Refining a nanobody against a Sediminimonas HPt domain

The surface covered by this nanobody was a helical patch on an HPt domain-containing protein from Sediminimonas, where acidic side chains lay interspersed with hydrophobic ones. Every structure and outcome described here came from a computer model's view of the interface, not from an experiment.

Target sequence: MVQKKPDITAEQDAILERALAPVRARFIEAIEGHILSFEALRREARNGHSSKESLKEIGQLAHKIAGIAGSVGYEEIGEAASTVERRVLECEASALDDGDRLASVDEVLEPLLELLEMKLDD

Starting nanobody: QVQLQESGGGVVGPGGSLRLACAFSGRDANKKNMAWFRQTPGEERDFVAAITRLRLRASYGDFVEGRFTITRDNAKNTVNLQMNFLKPEDTADYYCAAVKRRGKSWEPLYWGQGTQVTVSS

Predicted complex (target, then binder):
């Protein structure tokens, strides 16, 4: 007769889920604000007066999102946010002009915004 | 909780245009994504177009082929469907819906009463 022992991993996963649920809820509550911030920063970058600073702030916000998203189970959002951060850093080191830098960052920012908006409705 | 009222349907010849309007109201109506669906008798409702609340991002059913444009005015609580180059196959009842995102698709939560579009030669 083989008795099945309790699955300690399943119990520990349940305890972890209870601890992470508030963090996940708070992340979801912040999504609308993140989208609005990215949209405002992108608009400021297009205006040309503080383009480099706006792109840097986009990278900083993306870094913040990437740091949280994976830990609460949103791996695709985390990867998209990391990609935005990396692209901003690459553009800062490049010879591109401000318009080309914005276009390059926007290429990867749009997928992140789409993922965030999709999660807003979950 | 969400009220939807369509208008703008009618009869047009092939190649014609119509503009459908949907007024939405009620508690939390302005927090919902909005869509248009259409239905011919004996068929299930087909997705036509959706527009998101926040980023105003539009998506379309494959059959639209660039002929329709969905727009949304959050200040007026309206969503519109501009329909150009209409074909007889576009003949249907058109429904405004408040929707929830389900992955790449849209789950209707609330429906309007519908407005008839007839495209005939």
């Amino acid at each position: 007769m083989v008795q099945k022992k309790p699955d300690i991993t399943a119990e520990q996963d349940a305890i972890l889920e209870r601890a992470l649920a508030p963090v996940r809820a708070r992340f979801i509550e912040a999504i609308e604000g993140h989208i609005l911030s990215f949209e405002a920063l992108r608009r400021e970058a297009r205006n040309g007066h503080s383009s480099k600073e706006s792109l840097k702030e986009i990278g900083q916000l993306a870094h913040k999102i990437a740091g949280i998203a994976g830990s609460v189970g949103y791996e695709e959002i985390g990867e998209a946010a990391s990609t935005v951060e990396r692209r901003v850093l690459e553009c800062e080191a490049s010879a591109l002009d401000d318009g080309d830098r914005l276009a390059s960052v926007d290429e990867v920012l749009e997928p992140l915004l789409e993922l965030l908006e999709m999660k807003l409705d979950d | 909780q969400v009220q939807l009222q369509e208008s703008g349907g009618g009869v047009v010849g092939p190649g014609g245009s119509l503009r459908l309007a949907c007024a939405f109201s009620g508690r939390d109506a302005n927090k919902k994504n909005m869509a248009w669906f259409r239905q011919t008798p004996g068929e299930e409702r087909d997705f036509v177009a959706a527009i998101t609340r926040l980023r105003l991002r539009a998506s379309y059913g494959d059959f639209v082929e660039g002929r329709f444009t969905i727009t949304r005015d959050n200040a007026k609580n309206t969503v519109n469907l501009q329909m150009n180059f209409l074909k007889p196959e576009d003949t249907a009842d058109y429904y405004c819906a408040a929707v929830k995102r389900r992955g790449k698709s849209w789950e209707p939560l609330y429906w309007g009463q519908g407005t008839q579009v007839t495209v005939s030669s």

Residues are numbered sequentially along each chain, without an antibody numbering scheme, and all mutations were in the nanobody. At the start, its CDR2 loop faced target residues including Glu32, Ile35, Leu113 and Glu117, while CDR1 and CDR3 reached the target's Asp121. Each variant was built on the best design so far and compared with it.

Per the model, L56G probably left recognition of the target intact. Leu56 in CDR2 only grazed the target's Glu117, as did glycine, so its side chain apparently contributed little. The starting design was kept.

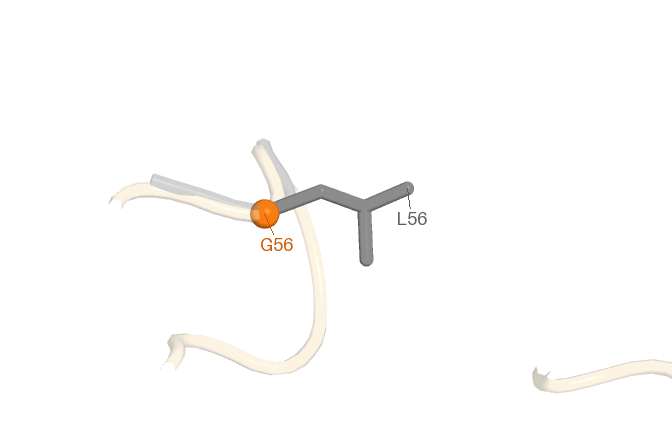
L56G, with no target residue near enough to draw; close-ups show the old side chain in gray, the new one in orange and target residues in blue. Only one of the repeated predictions is pictured each time, with dashes for its possible hydrogen bonds; the description keeps to bonds found in a majority of the models.

T52A+R53W+R55H+G103K was predicted to be a large loss for binding. The model could not place this variant reliably. In CDR2, Thr52 had hydrogen-bonded to the target's Glu117, while Arg53 and Arg55 had formed salt bridges with target glutamates; Gly103 in CDR3 had been peripheral. Removing several polar anchors together may have been too much, and the variant was discarded.

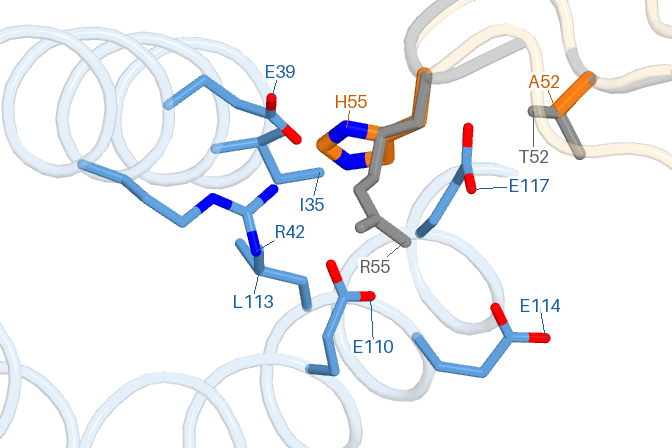
R55H and T52A, laid onto the earlier design's pose, with target residues including Ile35, Glu39, Leu113 and Glu117.

With R101N, predicted binding held steady. Arg101 in CDR3 had formed a salt bridge with the target's Asp121. Asparagine substituted a hydrogen bond involving the backbone and stayed against the target's Met118, suggesting that the charge was dispensable. The starting design remained the best so far.

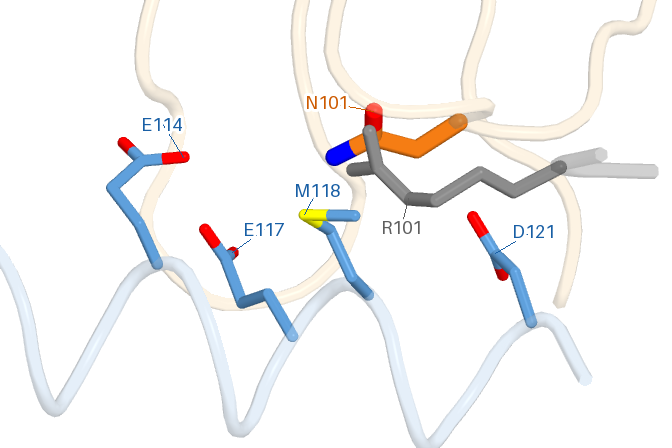
R101N with target residues Glu114, Glu117, Met118 and Asp121.

According to the model, T52R+L54R+R101L+W106H probably impaired recognition severely, and it was dropped. No dependable pose emerged. The mutations removed Thr52's hydrogen bond and Arg101's salt bridge, changed the marginal CDR3 residue Trp106, and put a charge where Leu54 in CDR2 had rested on the target's Glu32 and Ile35. Extra arginines were evidently no guarantee of success on an acidic surface.

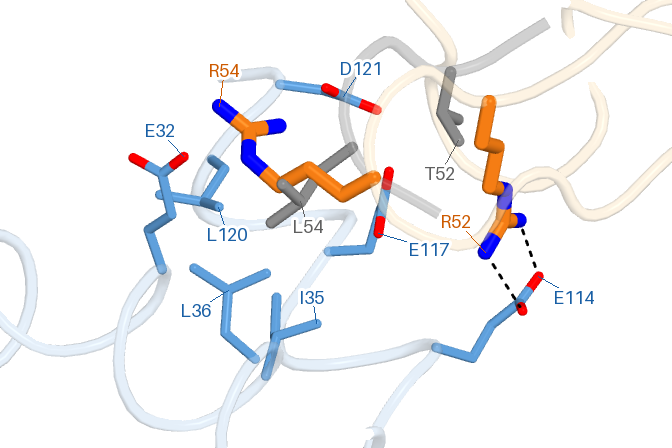
L54R and T52R with target residues including Glu32, Ile35, Leu36 and Glu117.

R53W+V99A was a predicted gain for binding and became the best design so far. Position 53 exchanged a salt bridge with the target's Glu32 for a broad ring lying against Glu32 and Leu120. The nanobody's Lys31 took over that salt bridge, and its Arg101 gained one with Glu114. Position 99 in CDR3 made no lasting contact either way, so tryptophan was the likelier contributor, though the two were not separated.

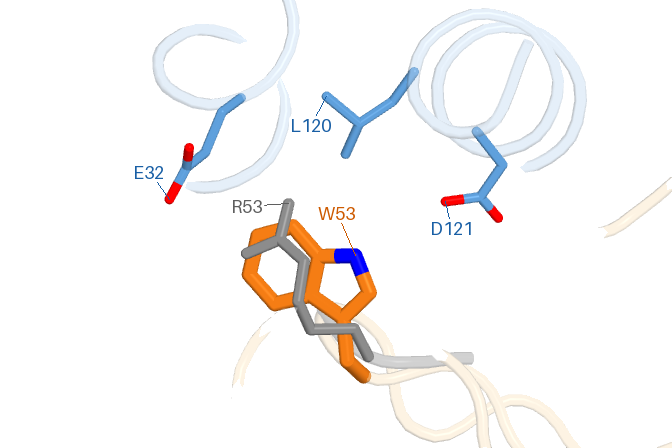
R53W with target residues Glu32, Leu120 and Asp121.

With R55I+L56G+R101N+R102K, computed binding improved again, and all four mutations were carried forward. Arg55 had bridged several target glutamates but also sat near the like-charged Arg42. Isoleucine gave up both features and settled against the target's Ile35, Glu39 and Leu113, plausibly suiting their nonpolar carbons. Gly56 made no steady contact, while in CDR3 Asn101 stayed on Met118 and Lys102 brushed it.

Elsewhere, the nanobody's Arg57 moved against Leu113 and Glu114, Trp53 gained a hydrogen bond to Asp121, and both Trp53 and Lys31 let go of Glu32. No single mutation could be credited.

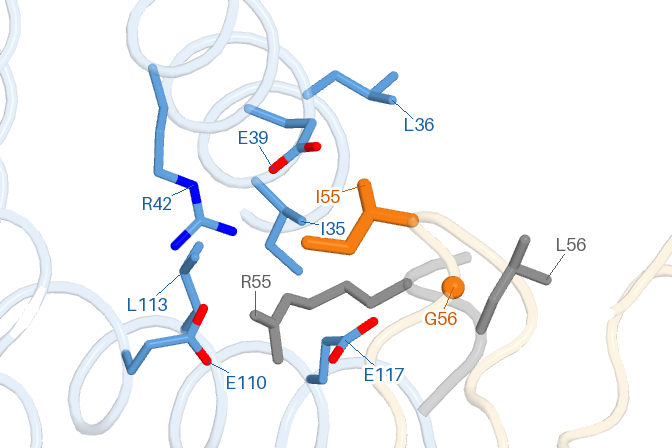
R55I and L56G with target residues including Ile35, Glu39, Arg42 and Leu113.

Per the model, T52V+G103S probably weakened recognition greatly, and it was not kept. The complex could not be modelled with confidence. Valine resembles threonine in shape but lacks the hydroxyl, the likely partner in the hydrogen bond to the target's Glu117. That was a plausible cause, although serine might also have disturbed CDR3 where Gly103 skimmed Glu114 and Met118.

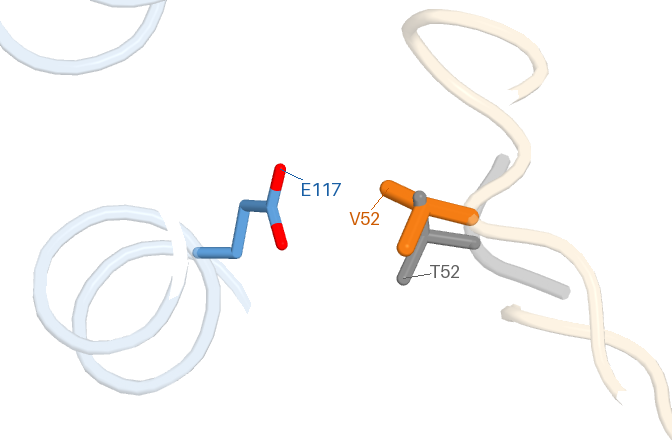
T52V with target residue Glu117.

W53K+I55F was a large predicted loss for binding and was set aside. It had no trustworthy pose. Lysine removed the ring that had covered the target's Leu120, and phenylalanine may have been too bulky for Ile55's place among Ile35, Glu39 and Leu113. Either could have been responsible.

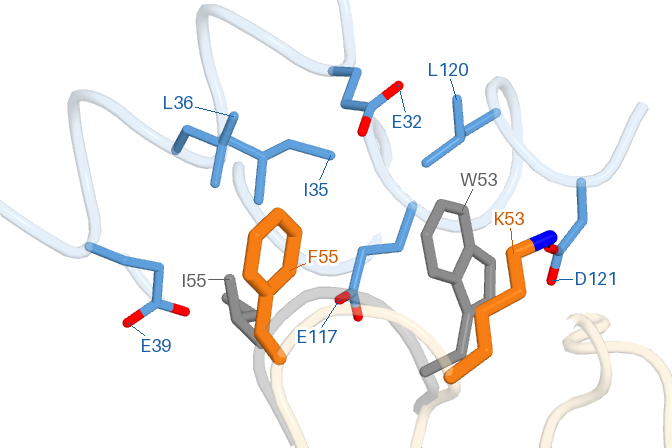
I55F and W53K with target residues including Ile35, Glu39, Leu120 and Asp121.

With A29S, modelled binding stayed about level. Neither alanine nor serine at this CDR1 position engaged the target steadily, so the added hydroxyl had no partner there. Alanine was retained.

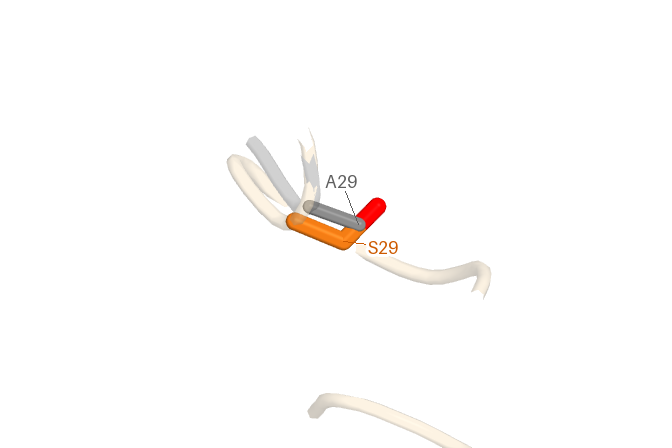
A29S, with no target residue close enough to be drawn.

The model suggested that D28G probably left recognition unchanged. Removing a negative charge might seem useful against an acidic target, but this CDR1 position made no sustained contact before or after. Asp28 stayed.

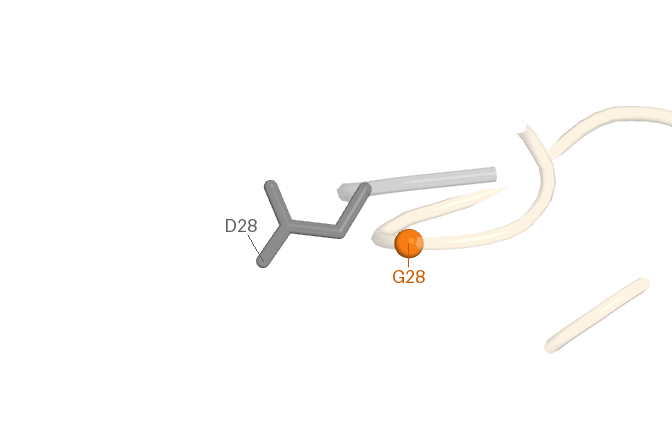
D28G, with no target residue within drawing range.

L54I was predicted to be a large loss for binding. Leu54 had by now nestled against the target's Glu32, Ile35, Leu36 and Leu120. Isoleucine kept the first three but traded Leu120 for Glu117. Because the two side chains differ only in where they branch, shape appeared to matter here beyond hydrophobicity. Leucine was retained.

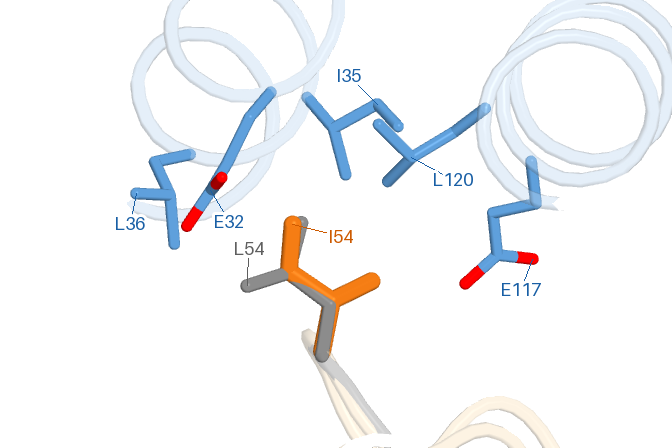
L54I with target residues Glu32, Ile35, Leu36, Glu117 and Leu120.

With S105G, predicted binding improved, giving a new best design so far. Neither residue at this CDR3 position held a contact with the target, but the nanobody's Lys100 gained a hydrogen bond to the backbone of Asp121. Glycine permits backbone angles that other residues resist, and may have let the loop settle more favorably.

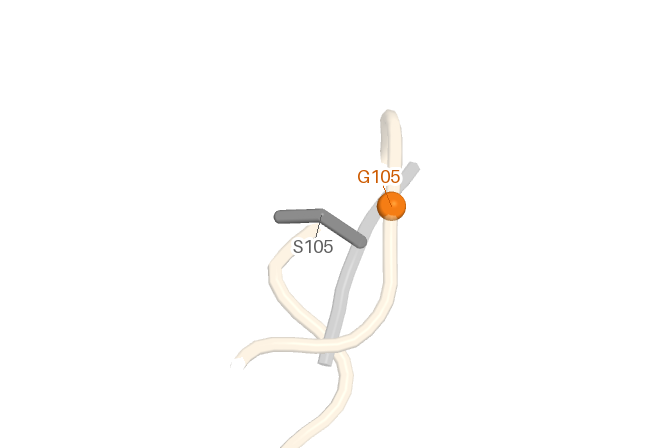
S105G, with no target residue near enough to appear.

Per the model, I55V probably impaired recognition, so isoleucine stayed. Valine, one carbon shorter, still met the target's Ile35 and Glu39 but no longer reached Leu113. The neighboring Leu54 also slipped off the target's Leu120, suggesting that underfilling one site loosened the next.

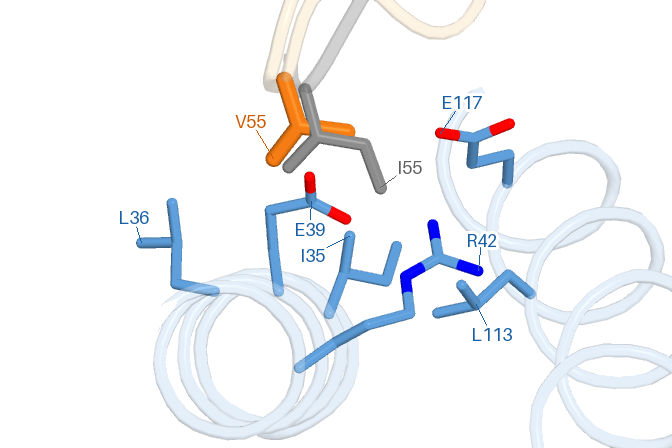
I55V with target residues including Ile35, Glu39 and Leu113.

L54W+I55L+R57K+G103S was computed to be a large loss for binding and was rejected. Trp54 kept leucine's partners and added the target's Glu117, but Leu55 lost Ile35 and Glu39. In CDR2, Arg57 had formed salt bridges with Glu110 and Glu117; lysine engaged only Glu114, to which Asn101 lost a hydrogen bond. Blame could not be divided among the mutations. Ser103 still just brushed Met118 in an intact complex, which pointed toward T52V as the cause of the earlier T52V+G103S result.

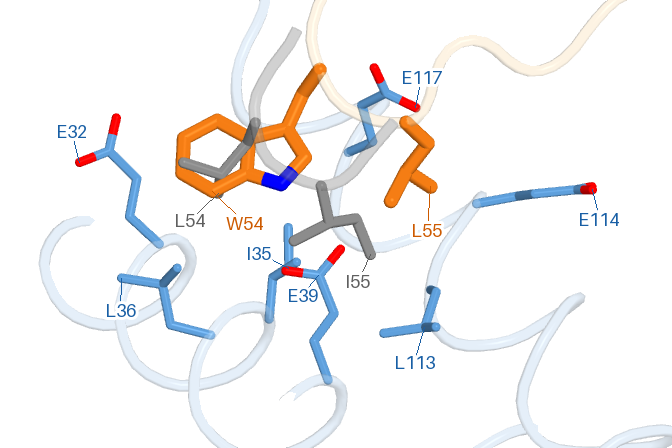
L54W and I55L with target residues including Glu32, Ile35, Glu39, Leu113 and Glu117.

With W53V, predicted binding deteriorated, and tryptophan was kept. Trp53 had both leaned on the target's Leu120 and hydrogen-bonded to Asp121. Valine, short and without a side-chain donor, did neither, and Leu54 lost Leu120 as well. This single mutation supported a direct role for the tryptophan.

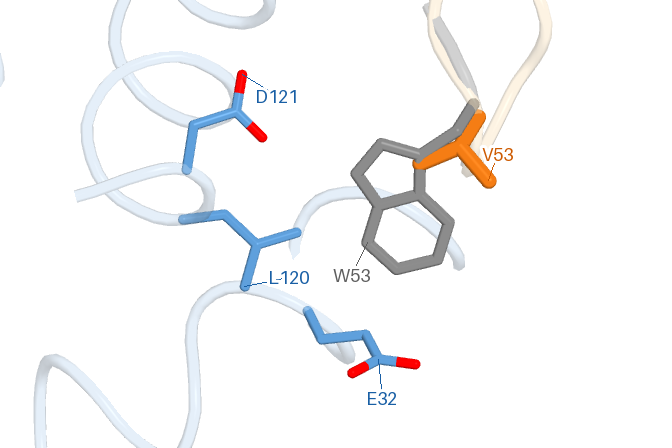
W53V with target residues Glu32, Leu120 and Asp121.

In the model's view, W53I+K100R probably impaired recognition sharply, and it was not adopted. Like valine, isoleucine at position 53 found no steady partner. In CDR3, Arg100 lay against the target's Asp121 but lacked lysine's hydrogen bond to its backbone. Both losses may have counted.

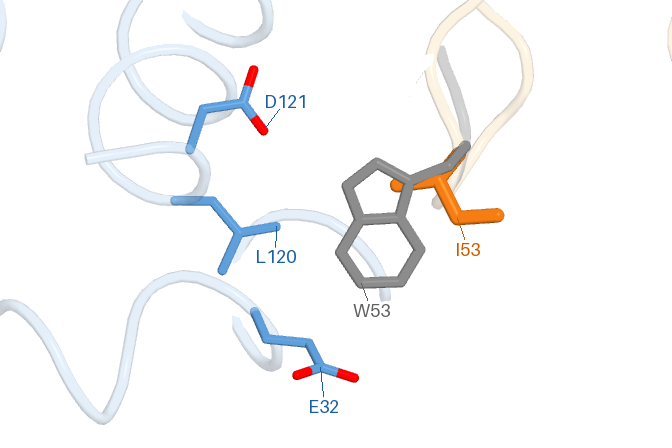
W53I with target residues Glu32, Leu120 and Asp121.

R57Y was a large predicted loss for binding, so arginine remained. Tyrosine preserved contact with the target's Leu113 and Glu114 and hydrogen-bonded to Glu110, but could not replace the salt bridges with Glu110 and Glu117. The nanobody's Trp53 and Leu54 gained backbone hydrogen bonds to Glu117, while Leu54 lost Leu36 and Asn101 lost its bond to Glu114. The new bonds apparently did not repay the missing charge and altered fit.

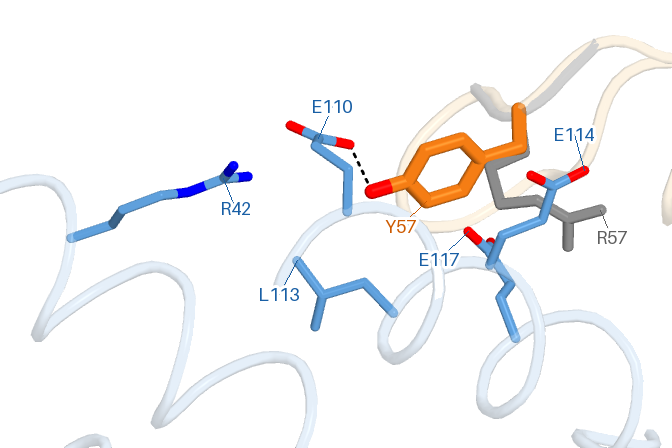
R57Y, with the old binder laid onto the new pose, and target residues including Glu110, Leu113, Glu114 and Glu117.

With N33S+T52L+N101G+G103E, computed binding fell steeply, and the variant was discarded. The model found no convincing placement. Asn33 in CDR1, Thr52 and Asn101 had hydrogen-bonded to the target's Asp121, Glu117 and Glu114, respectively. All three were replaced while Glu103 brought negative charge toward an acidic surface, leaving several possible causes.

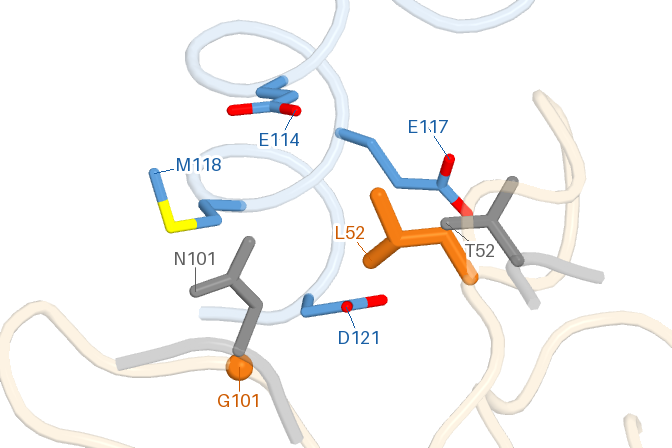
T52L and N101G with target residues Glu114, Glu117, Met118 and Asp121.

The best design overall carried R53W+R55I+L56G+V99A+R101N+R102K+S105G. It was predicted to bind far better than the start, with a confidently modelled interface.

Final nanobody: QVQLQESGGGVVGPGGSLRLACAFSGRDANKKNMAWFRQTPGEERDFVAAITWLIGRASYGDFVEGRFTITRDNAKNTVNLQMNFLKPEDTADYYCAAAKNKGKGWEPLYWGQGTQVTVSS

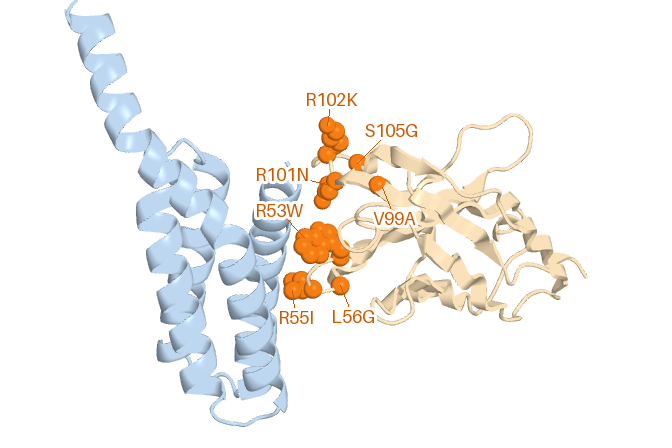
The whole final complex, with the target in pale blue, the binder in pale orange and side chains that differ from the start as orange spheres.

For this target, the predictions favored a closely fitted hydrophobic stretch in CDR2: tryptophan at 53 reaching the target's Leu120 and Asp121, leucine at 54 against Ile35, Leu36 and Leu120, and isoleucine at 55 spanning Ile35, Glu39 and Leu113. Around it they favored polar partners for the acidic residues, with the nanobody's Arg57 bridging Glu110 and Glu117, Thr52 bonding to Glu117, Asn101 to Glu114, and Asn33 and Lys100 to Asp121. Glycine at 105 seemed to help indirectly.

The predictions disfavored small aliphatic side chains at 53, altered branching at 54, shortening Ile55, and exchanging Arg57 for neutral tyrosine. Every variant replacing Thr52 also fared badly, although it was never changed alone. The single mutations tried at positions 28, 29 and 56, which had little or no target contact, made little predicted difference.